Q: Which surface of the target does this minibinder cover? The target is aspartate/glutamate leucyltransferase from Pseudoalteromonas atlantica.

Target sequence: MKFGISQSFPCSYLPDEQETLLVYAEETEHNTYYEMLMAAGFRRSGAQVYRPHCGACTACQAIRVPVADFAPSKGQKRILKRNSDITVVLSEQDKAHYYSLYEKYINTRHQDGSMYPATPEQYASFAHGDWLDPLYIELHLSGELVGIAVTDALENALSAVYTFFEPSLAERSLGTFAVLQQISIAKRLNKQHLYLGYQIDNCQKMQYKRNFLPHERFIEQKWQLISKKDW

Starting binder, 67 residues: QNFFDDPNKALWFDVDDDARVTVTGPGYLRTFTADDDDDNASNPFLTAKQLRSLIKLVLYIYFLKKQ

Predicted structure:
């Protein structure tokens, strides 16, 4: 197995921090080791599998939900009820109109993000790949596509890659609704976990993942169970 | 998307089937085992503590593969 250490670069989430990445550097066998690497705190960016390896900074914690033990909060139950008019459809195929929704999402509401401006190449880089097993969770309102949760299917887990939705429906909390659907689907498929990437407690746009309870955080090479709020 | 500005200035960690870690970088080539506690000062990129931490991490991942 081959790994590389990236050069240091400014952290996108915490001001004044430097970020270094441990990158899985093999040209092949990504599909064989992807879930095992995720269980070791790795995630993907496009086809590259990496984890943080910052000097003194340990703020980025890999986070996953043990889906069999998950219980929605009162607020999450309210989001489920609010969106009871949404039809959820699973697809293993990327469809041409998915990009149109992605472009609208990025260019309308997320101009401050690293994915702006939207391009078809950027979309393709995370949406599918040679060694990936994609699952597209479609959200439909009154026959219209209003959301997509791009998901990786693994042997014992699902991984939430990226979710985008109709910007005019922001009051529906479709990001949270999509994660609740991913948890429900993972349970029905007899998966053990839903991977949610990284949690950063001091980053407002990254804090929301800790609200799914119970969850596990990868700290000191161990998945530590968090059963209730400690923040 | 390229995490490496200059691959020739990066450090590479190659774990073989005997759980030996070969670390390669500019003017640096050394093989380690899990029992190696050497303080190598010739590495311009990492302290001995940082290097041992990374070797332990890549060996941990290697042994997960063995399960």
């Amino acid at each position: 197995m081959k790994f590389g250490i990236s050069q240091s670069f400014p952290c996108s989430y915490l001001p004044d921090e430097q970020e270094t990445l441990l990158v899985y550097a093999e040209e092949t066998e990504h599909n064989t080791y992807y879930e095992m690497l995720m269980a070791a705190g790795f995630r993907r960016s496009g086809a590259q599998v990496y984890r943080p390896h910052c000097g003194a900074c340990t703020a980025c914690q890999a986070i996953r939900v043990p889906v069999a033990d998950f219980a929605p909060s009162k607020g999450q139950k309210r989001i489920l009820k609010r969106n009871s008019d949404i039809t959820v459809v699973l697809s293993e195929q990327d469809k041409a109109h998915y990009y149109s929704l992605y472009e609208k999402y990025i260019n309308t509401r997320h101009q401050d993000g690293s994915m702006y401006p939207a391009t078809p190449e950027q979309y393709a880089s995370f949406a599918h790949g040679d060694w990936l097993d994609p699952l597209y969770i479609e959200l439909h309102l009154s026959g219209e596509l209003v959301g997509i949760a791009v998901t990786d299917a693994l042997e014992n887990a699902l991984s939430a890659v990226y979710t985008f939705f109709e910007p005019s429906l922001a009051e529906r909390s479709l990001g949270t609704f999509a994660v609740l659907q991913q948890i429900s689907i993972a349970k029905r498929l007899n998966k053990q976990h839903l991977y949610l990437g990284y949690q950063i407690d001091n980053c407002q746009k990254m804090q929301y993942k800790r609200n799914f309870l119970p969850h596990e955080r990868f700290i000191e090479q161990k998945w530590q169970l968090i059963s209730k709020k400690d923040w | 998307q390229n995490f490496f500005d200059d691959p020739n200035k990066a450090l590479w960690f190659d774990v073989d089937d005997d759980a030996r870690v070969t670390v390669t970088g500019p003017g640096y080539l050394r093989t380690f085992t899990a029992d190696d506690d050497d303080d190598n000062a010739s590495n311009p990129f990492l302290t001995a503590k940082q290097l041992r931490s990374l070797i332990k991490l890549v060996l941990y991942i290697y042994f997960l593969k063995k399960q």

A: It covers the target's N-terminal strand and neighbouring strand, loop and helix residues. The binder's first strand pairs with the backbone of target M1, F3 and I5, flanked by a loop and a helix. All structures and effects here are computed, not measured.

Q: With that binder as the parent, does the mutation F4L impair binding?

A: No, predicted binding is intact. In the binder's N-terminal loop, leucine keeps phenylalanine's contacts with target G4, I5 and V23 but misses S6. New hydrogen bonds from that loop to target Q48 may compensate. The parent stays.

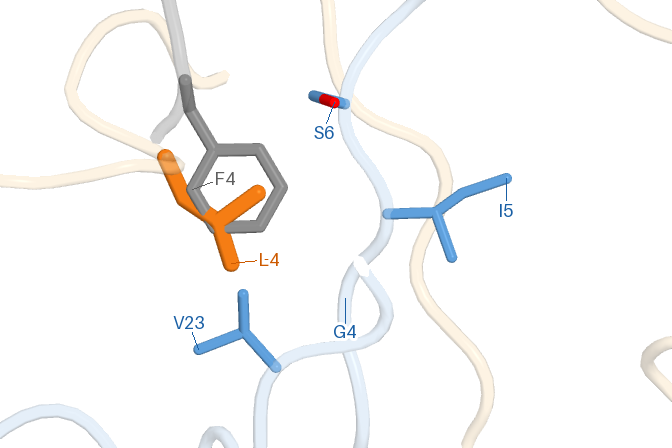
F4L beside target G4, I5, S6 and V23, with the old side chain gray, the new one orange and target residues blue. Here and below, any dashes link polar atoms that lie close in one sampled model; the description keeps to bonds found in a majority of the models.

Q: If we swap in I61V, does the binder hold on any differently?

A: Not really, in the prediction. On the binder's helix, the shorter valine gives up target M36 and F42 but keeps M1 and F3, which apparently suffices. The mutation is not kept.

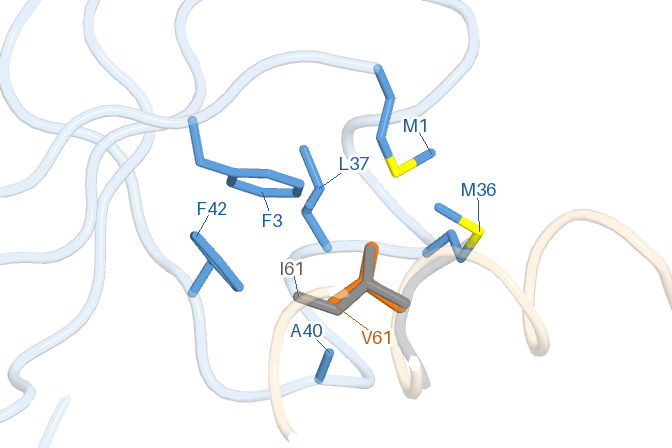
I61V among target M1, F3, M36 and F42.

Q: What happens to binding in the L54V+I61V mutant?

A: It is expected to stay put, so the parent stands. Binder position 54, also helical, loses target I5 but adds a backbone hydrogen bond to target H53, while position 61 loses target M36.

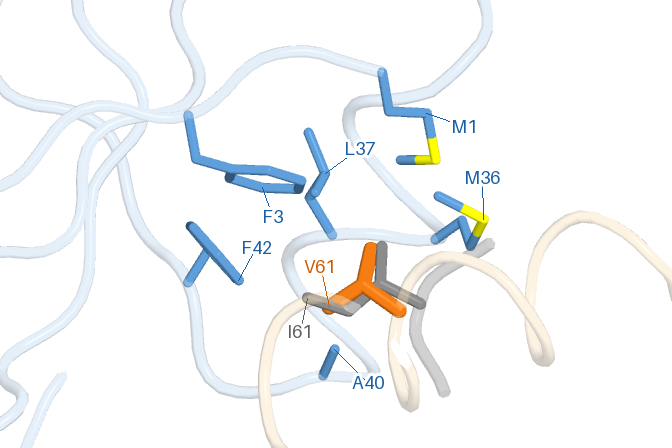
The I61V part of L54V+I61V, near target M1, F3, M36 and F42.

Q: Does F4M+Y60H weaken binding?

A: No, modelled binding is about the same. Methionine, flexible and nonpolar, covers the same target residues as binder F4, and histidine gives up only a glancing contact with target Q221. Neither is carried forward.

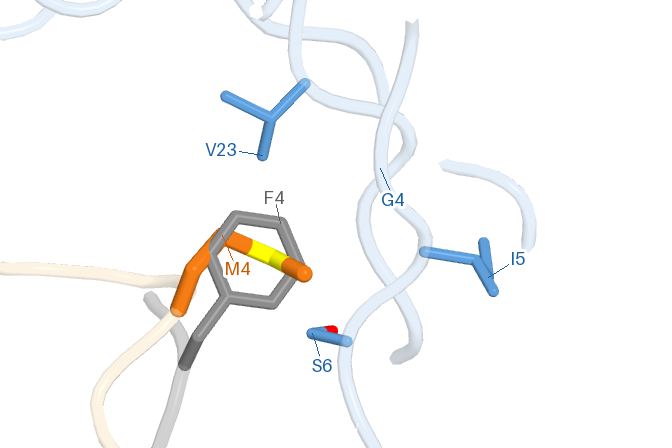
The F4M part of F4M+Y60H, beside target G4, I5, S6 and V23.

Q: With Y60F swapped in, is the hold any different?

A: The computed hold is much as before. Without its hydroxyl, the ring rests more fully against target Q221, while binder I61 loses target M1. The parent is unchanged.

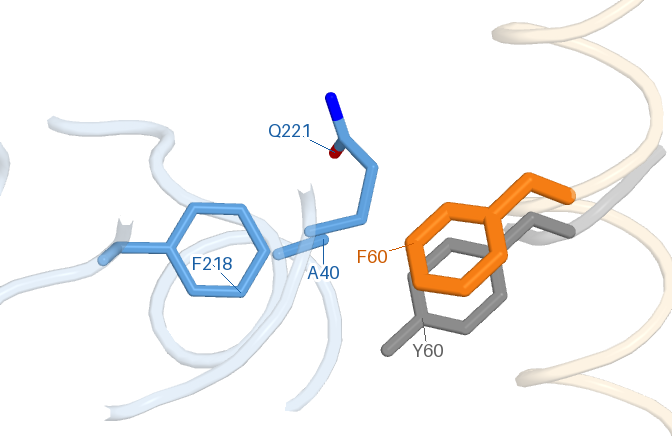
Y60F with target A40, F218 and Q221.

Q: What happens to binding with F3P+L57F?

A: It is predicted to go up, and this mutant becomes the parent. In the loop, proline trades target L21, V23, Q48 and Y50 for S6 and F9. On the helix, phenylalanine keeps leucine's contacts with target L22 and R51 and adds F42 and Q221. Proline may stiffen the loop and the aromatic ring may fill spare room, but neither mutation can be credited alone.

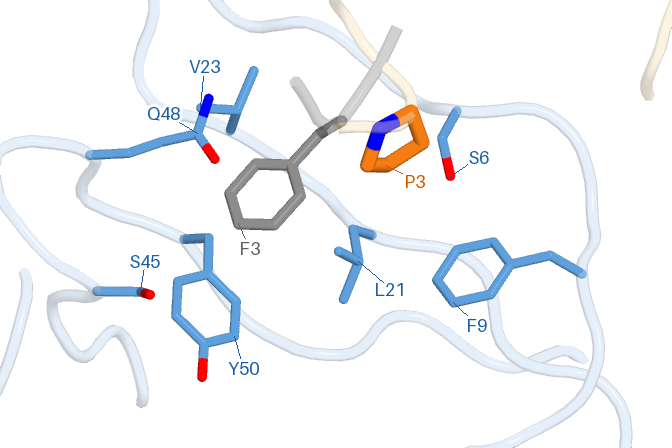
The F3P part of F3P+L57F, with target S6, F9, L21, V23, Q48 and Y50.

Q: Does F4Y impair binding?

A: Yes, predicted binding suffers. Tyrosine hydrogen-bonds to the backbone of target A25 and E26 and leaves G4, I5, S6 and L21. Satisfying the hydroxyl seems to draw the ring out of its seat.

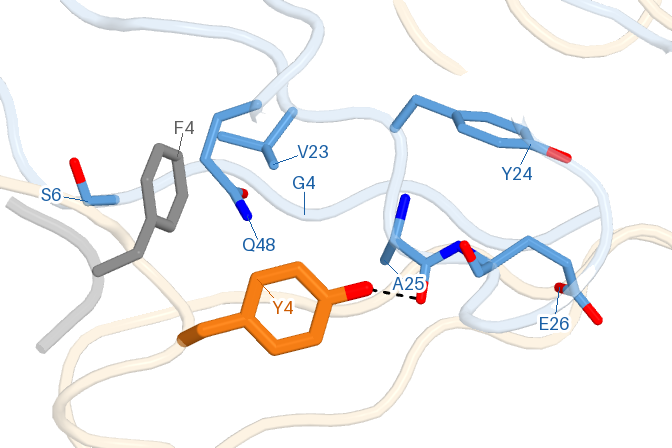
F4Y among target G4, S6, V23, A25 and E26.

Q: If we put in I61M, does the grip change?

A: Not appreciably, as modelled. Methionine keeps target F3 and exchanges M1 and F42 for M36, L37 and A40 on the target's helix. That looks like an even trade of nonpolar contacts, and the parent stays.

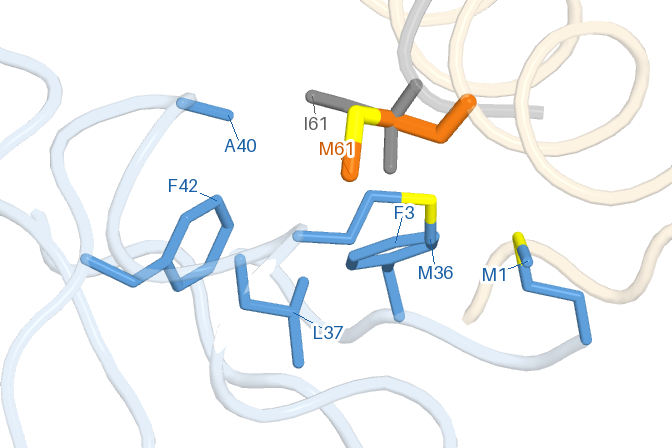
I61M with target M1, F3, M36, L37, A40 and F42.

Q: What becomes of binding in the K9T mutant?

A: It is expected to go down. The binder's loop lysine lies against target Q7, which the short, branched threonine only grazes. Binder F57 also loses target Q221.

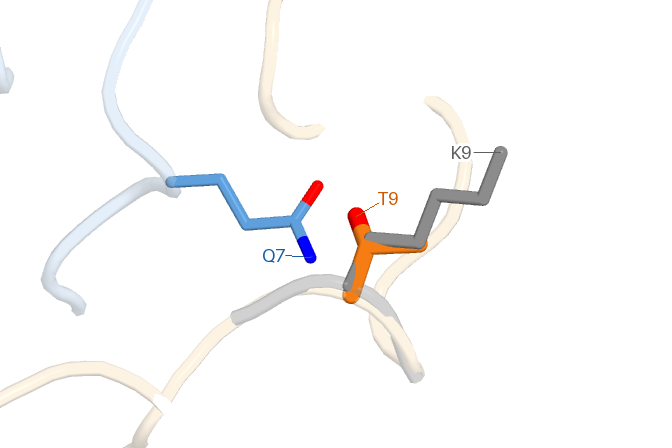
K9T next to target Q7.

Q: Does F45S harm binding?

A: Yes, computed binding falls. Binder F45 meets target Q7 from another loop, whereas serine makes no lasting contact. Binder P3 also leaves target S6 and F9, so the large ring may help position the N-terminal loop.

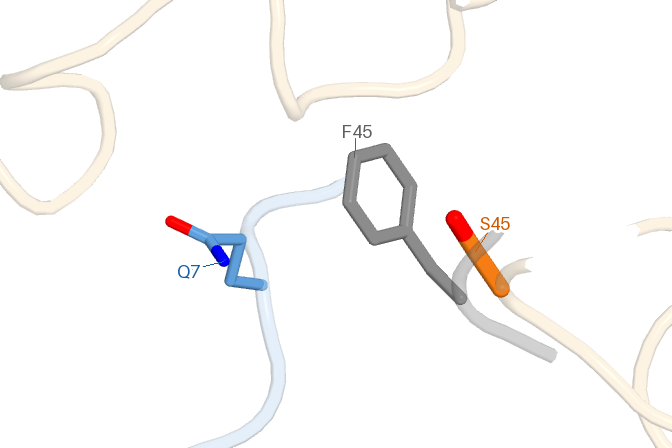
F45S next to target Q7.

Q: If we swap in F57W, does the binder hold on differently?

A: Yes, its predicted hold loosens. Tryptophan gains target F3 but drops Q221, and binder I61 loses its own contact with target F3. The bulkier ring may crowd its helix neighbour.

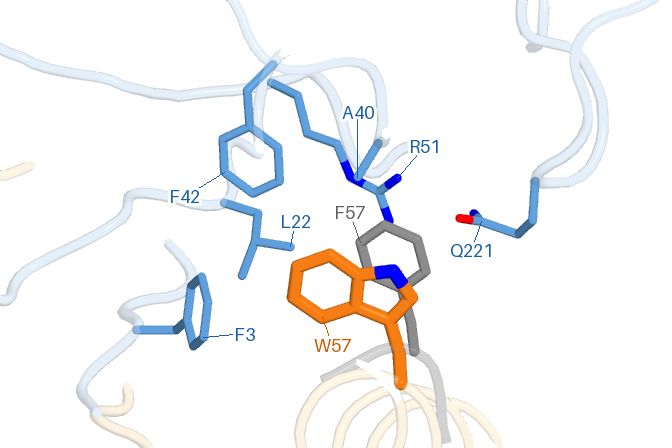
F57W among target F3, L22, F42, R51 and Q221.

Q: What happens to binding with I61V on the present parent?

A: It is predicted to rise slightly, making this the new parent. Valine keeps target F3 and trades M1 and F42 for M36, while binder Y60 gains a hydrogen bond to the backbone of target Q221. Since I61V is neutral in the starting design, its small benefit may depend on F3P+L57F.

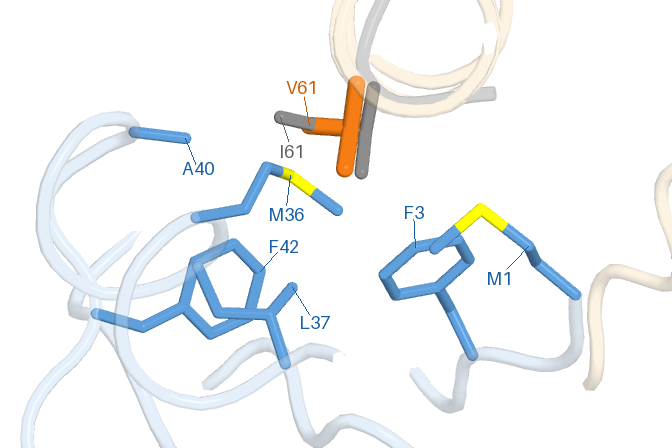
I61V beside target M1, F3, M36 and F42.

Q: Does K9Y+L64W impair binding?

A: Yes, modelled binding is weaker. Tyrosine touches target S6 instead of Q7, and binder F4 loses target G4 and I5. On the helix, tryptophan keeps target M36 and adds T32 and Y33. The disturbed loop may outweigh that gain, though either mutation could be responsible.

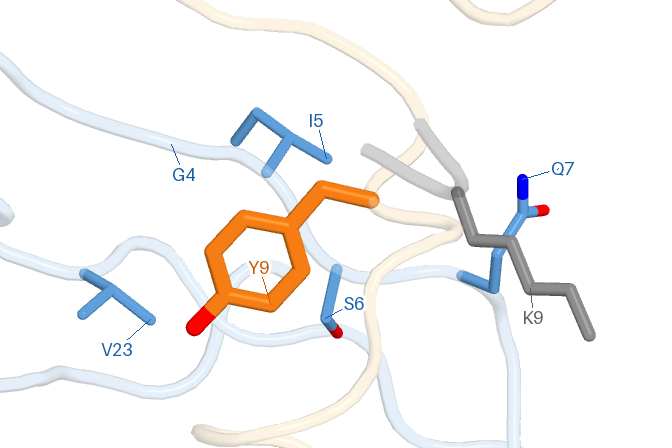
The K9Y part of K9Y+L64W, near target G4, I5, S6 and Q7.

Q: With Y62I in place, is the hold any different?

A: Yes, the binder is expected to hold less well. Both side chains reach target M1 from the helix, but binder V61 loses target M36 and binder K65 loses target M1. The tyrosine ring perhaps helps seat this end of the helix.

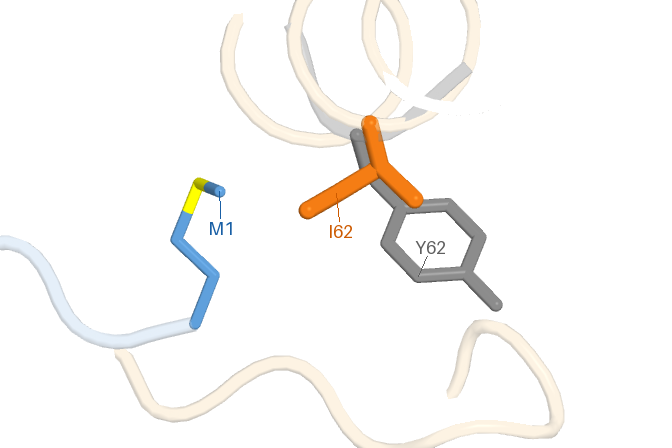
Y62I beside target M1.

Q: What does D14I do to binding?

A: Predicted binding goes down. This strand position touches target K2 either way, but isoleucine removes a negative charge that plausibly complements the lysine. Binder L11 and F13 also lose packing against target I5.

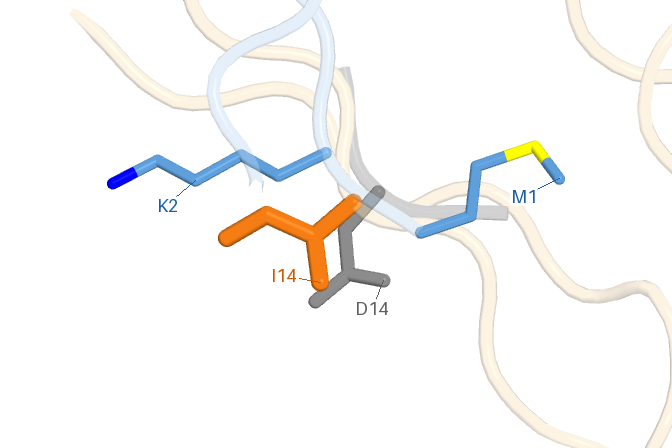
D14I with target M1 and K2.

Q: Does F4L impair binding in the current parent?

A: Yes, slightly, according to the prediction. Here phenylalanine spans target G4, I5, S6, L21, V23 and Y50, while leucine reaches only V23 and Q48. In the starting design leucine stays on target G4 and I5, which may be why it is tolerated there.

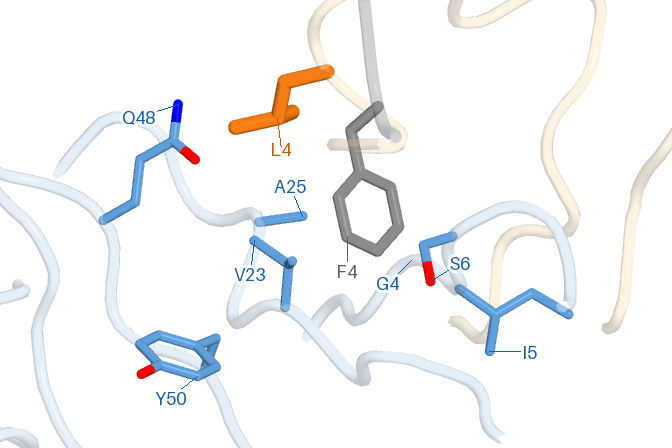
F4L among target G4, I5, S6, V23, Q48 and Y50.

Q: If we swap in L54V, does the grip change?

A: Yes, the binder is predicted to hold on better, and the mutation is kept. Valine retains target I5 and releases L22 and H53, while binder S53 gains a hydrogen bond to target H53. The smaller side chain may let the helix settle. L54V+I61V is neutral in the starting design, so the benefit seems to need F3P+L57F.

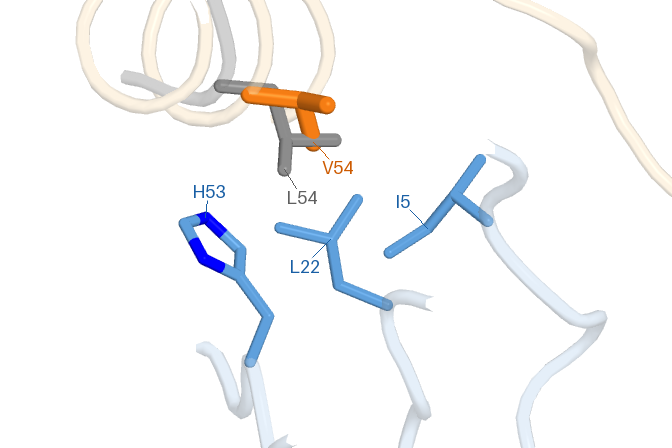
L54V with target I5, L22 and H53.

Q: Which design comes out best overall?

A: The one carrying F3P+L54V+L57F+I61V. Its predicted binding is far better than the starting binder's, and its interface is modelled with confidence.

Final sequence: QNPFDDPNKALWFDVDDDARVTVTGPGYLRTFTADDDDDNASNPFLTAKQLRSVIKFVLYVYFLKKQ

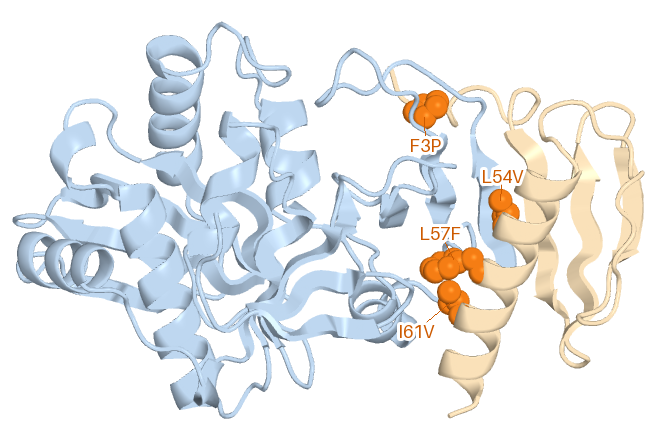
The whole final complex, with the target pale blue, the binder pale orange and side chains that differ from the start as orange spheres.

Q: So what does this target want from a binder?

A: The predictions favor a strand whose L11, F13 and V15 pair with the backbone of target I5, F3 and M1, with binder D14 beside target K2. In the binder's loops, they favor F4 lying across the target's N-terminal strand and V23, and the long K9 and aromatic F45 near target Q7.

On the binder's helix, they favor phenylalanine at 57 against target L22, F42 and R51, seen together with proline at loop position 3. In that setting, small nonpolar valines suit position 54 and, more modestly, 61, facing target I5 and F3 respectively. Binder position 62 does better as tyrosine than as isoleucine.

They disfavor a ring hydroxyl at binder position 4, tryptophan at 57, short polar residues at 9 or 45, isoleucine in place of the acid at 14, and the bulky pair K9Y+L64W. A mutation that looks neutral in one parent is worth revisiting once its neighbours change.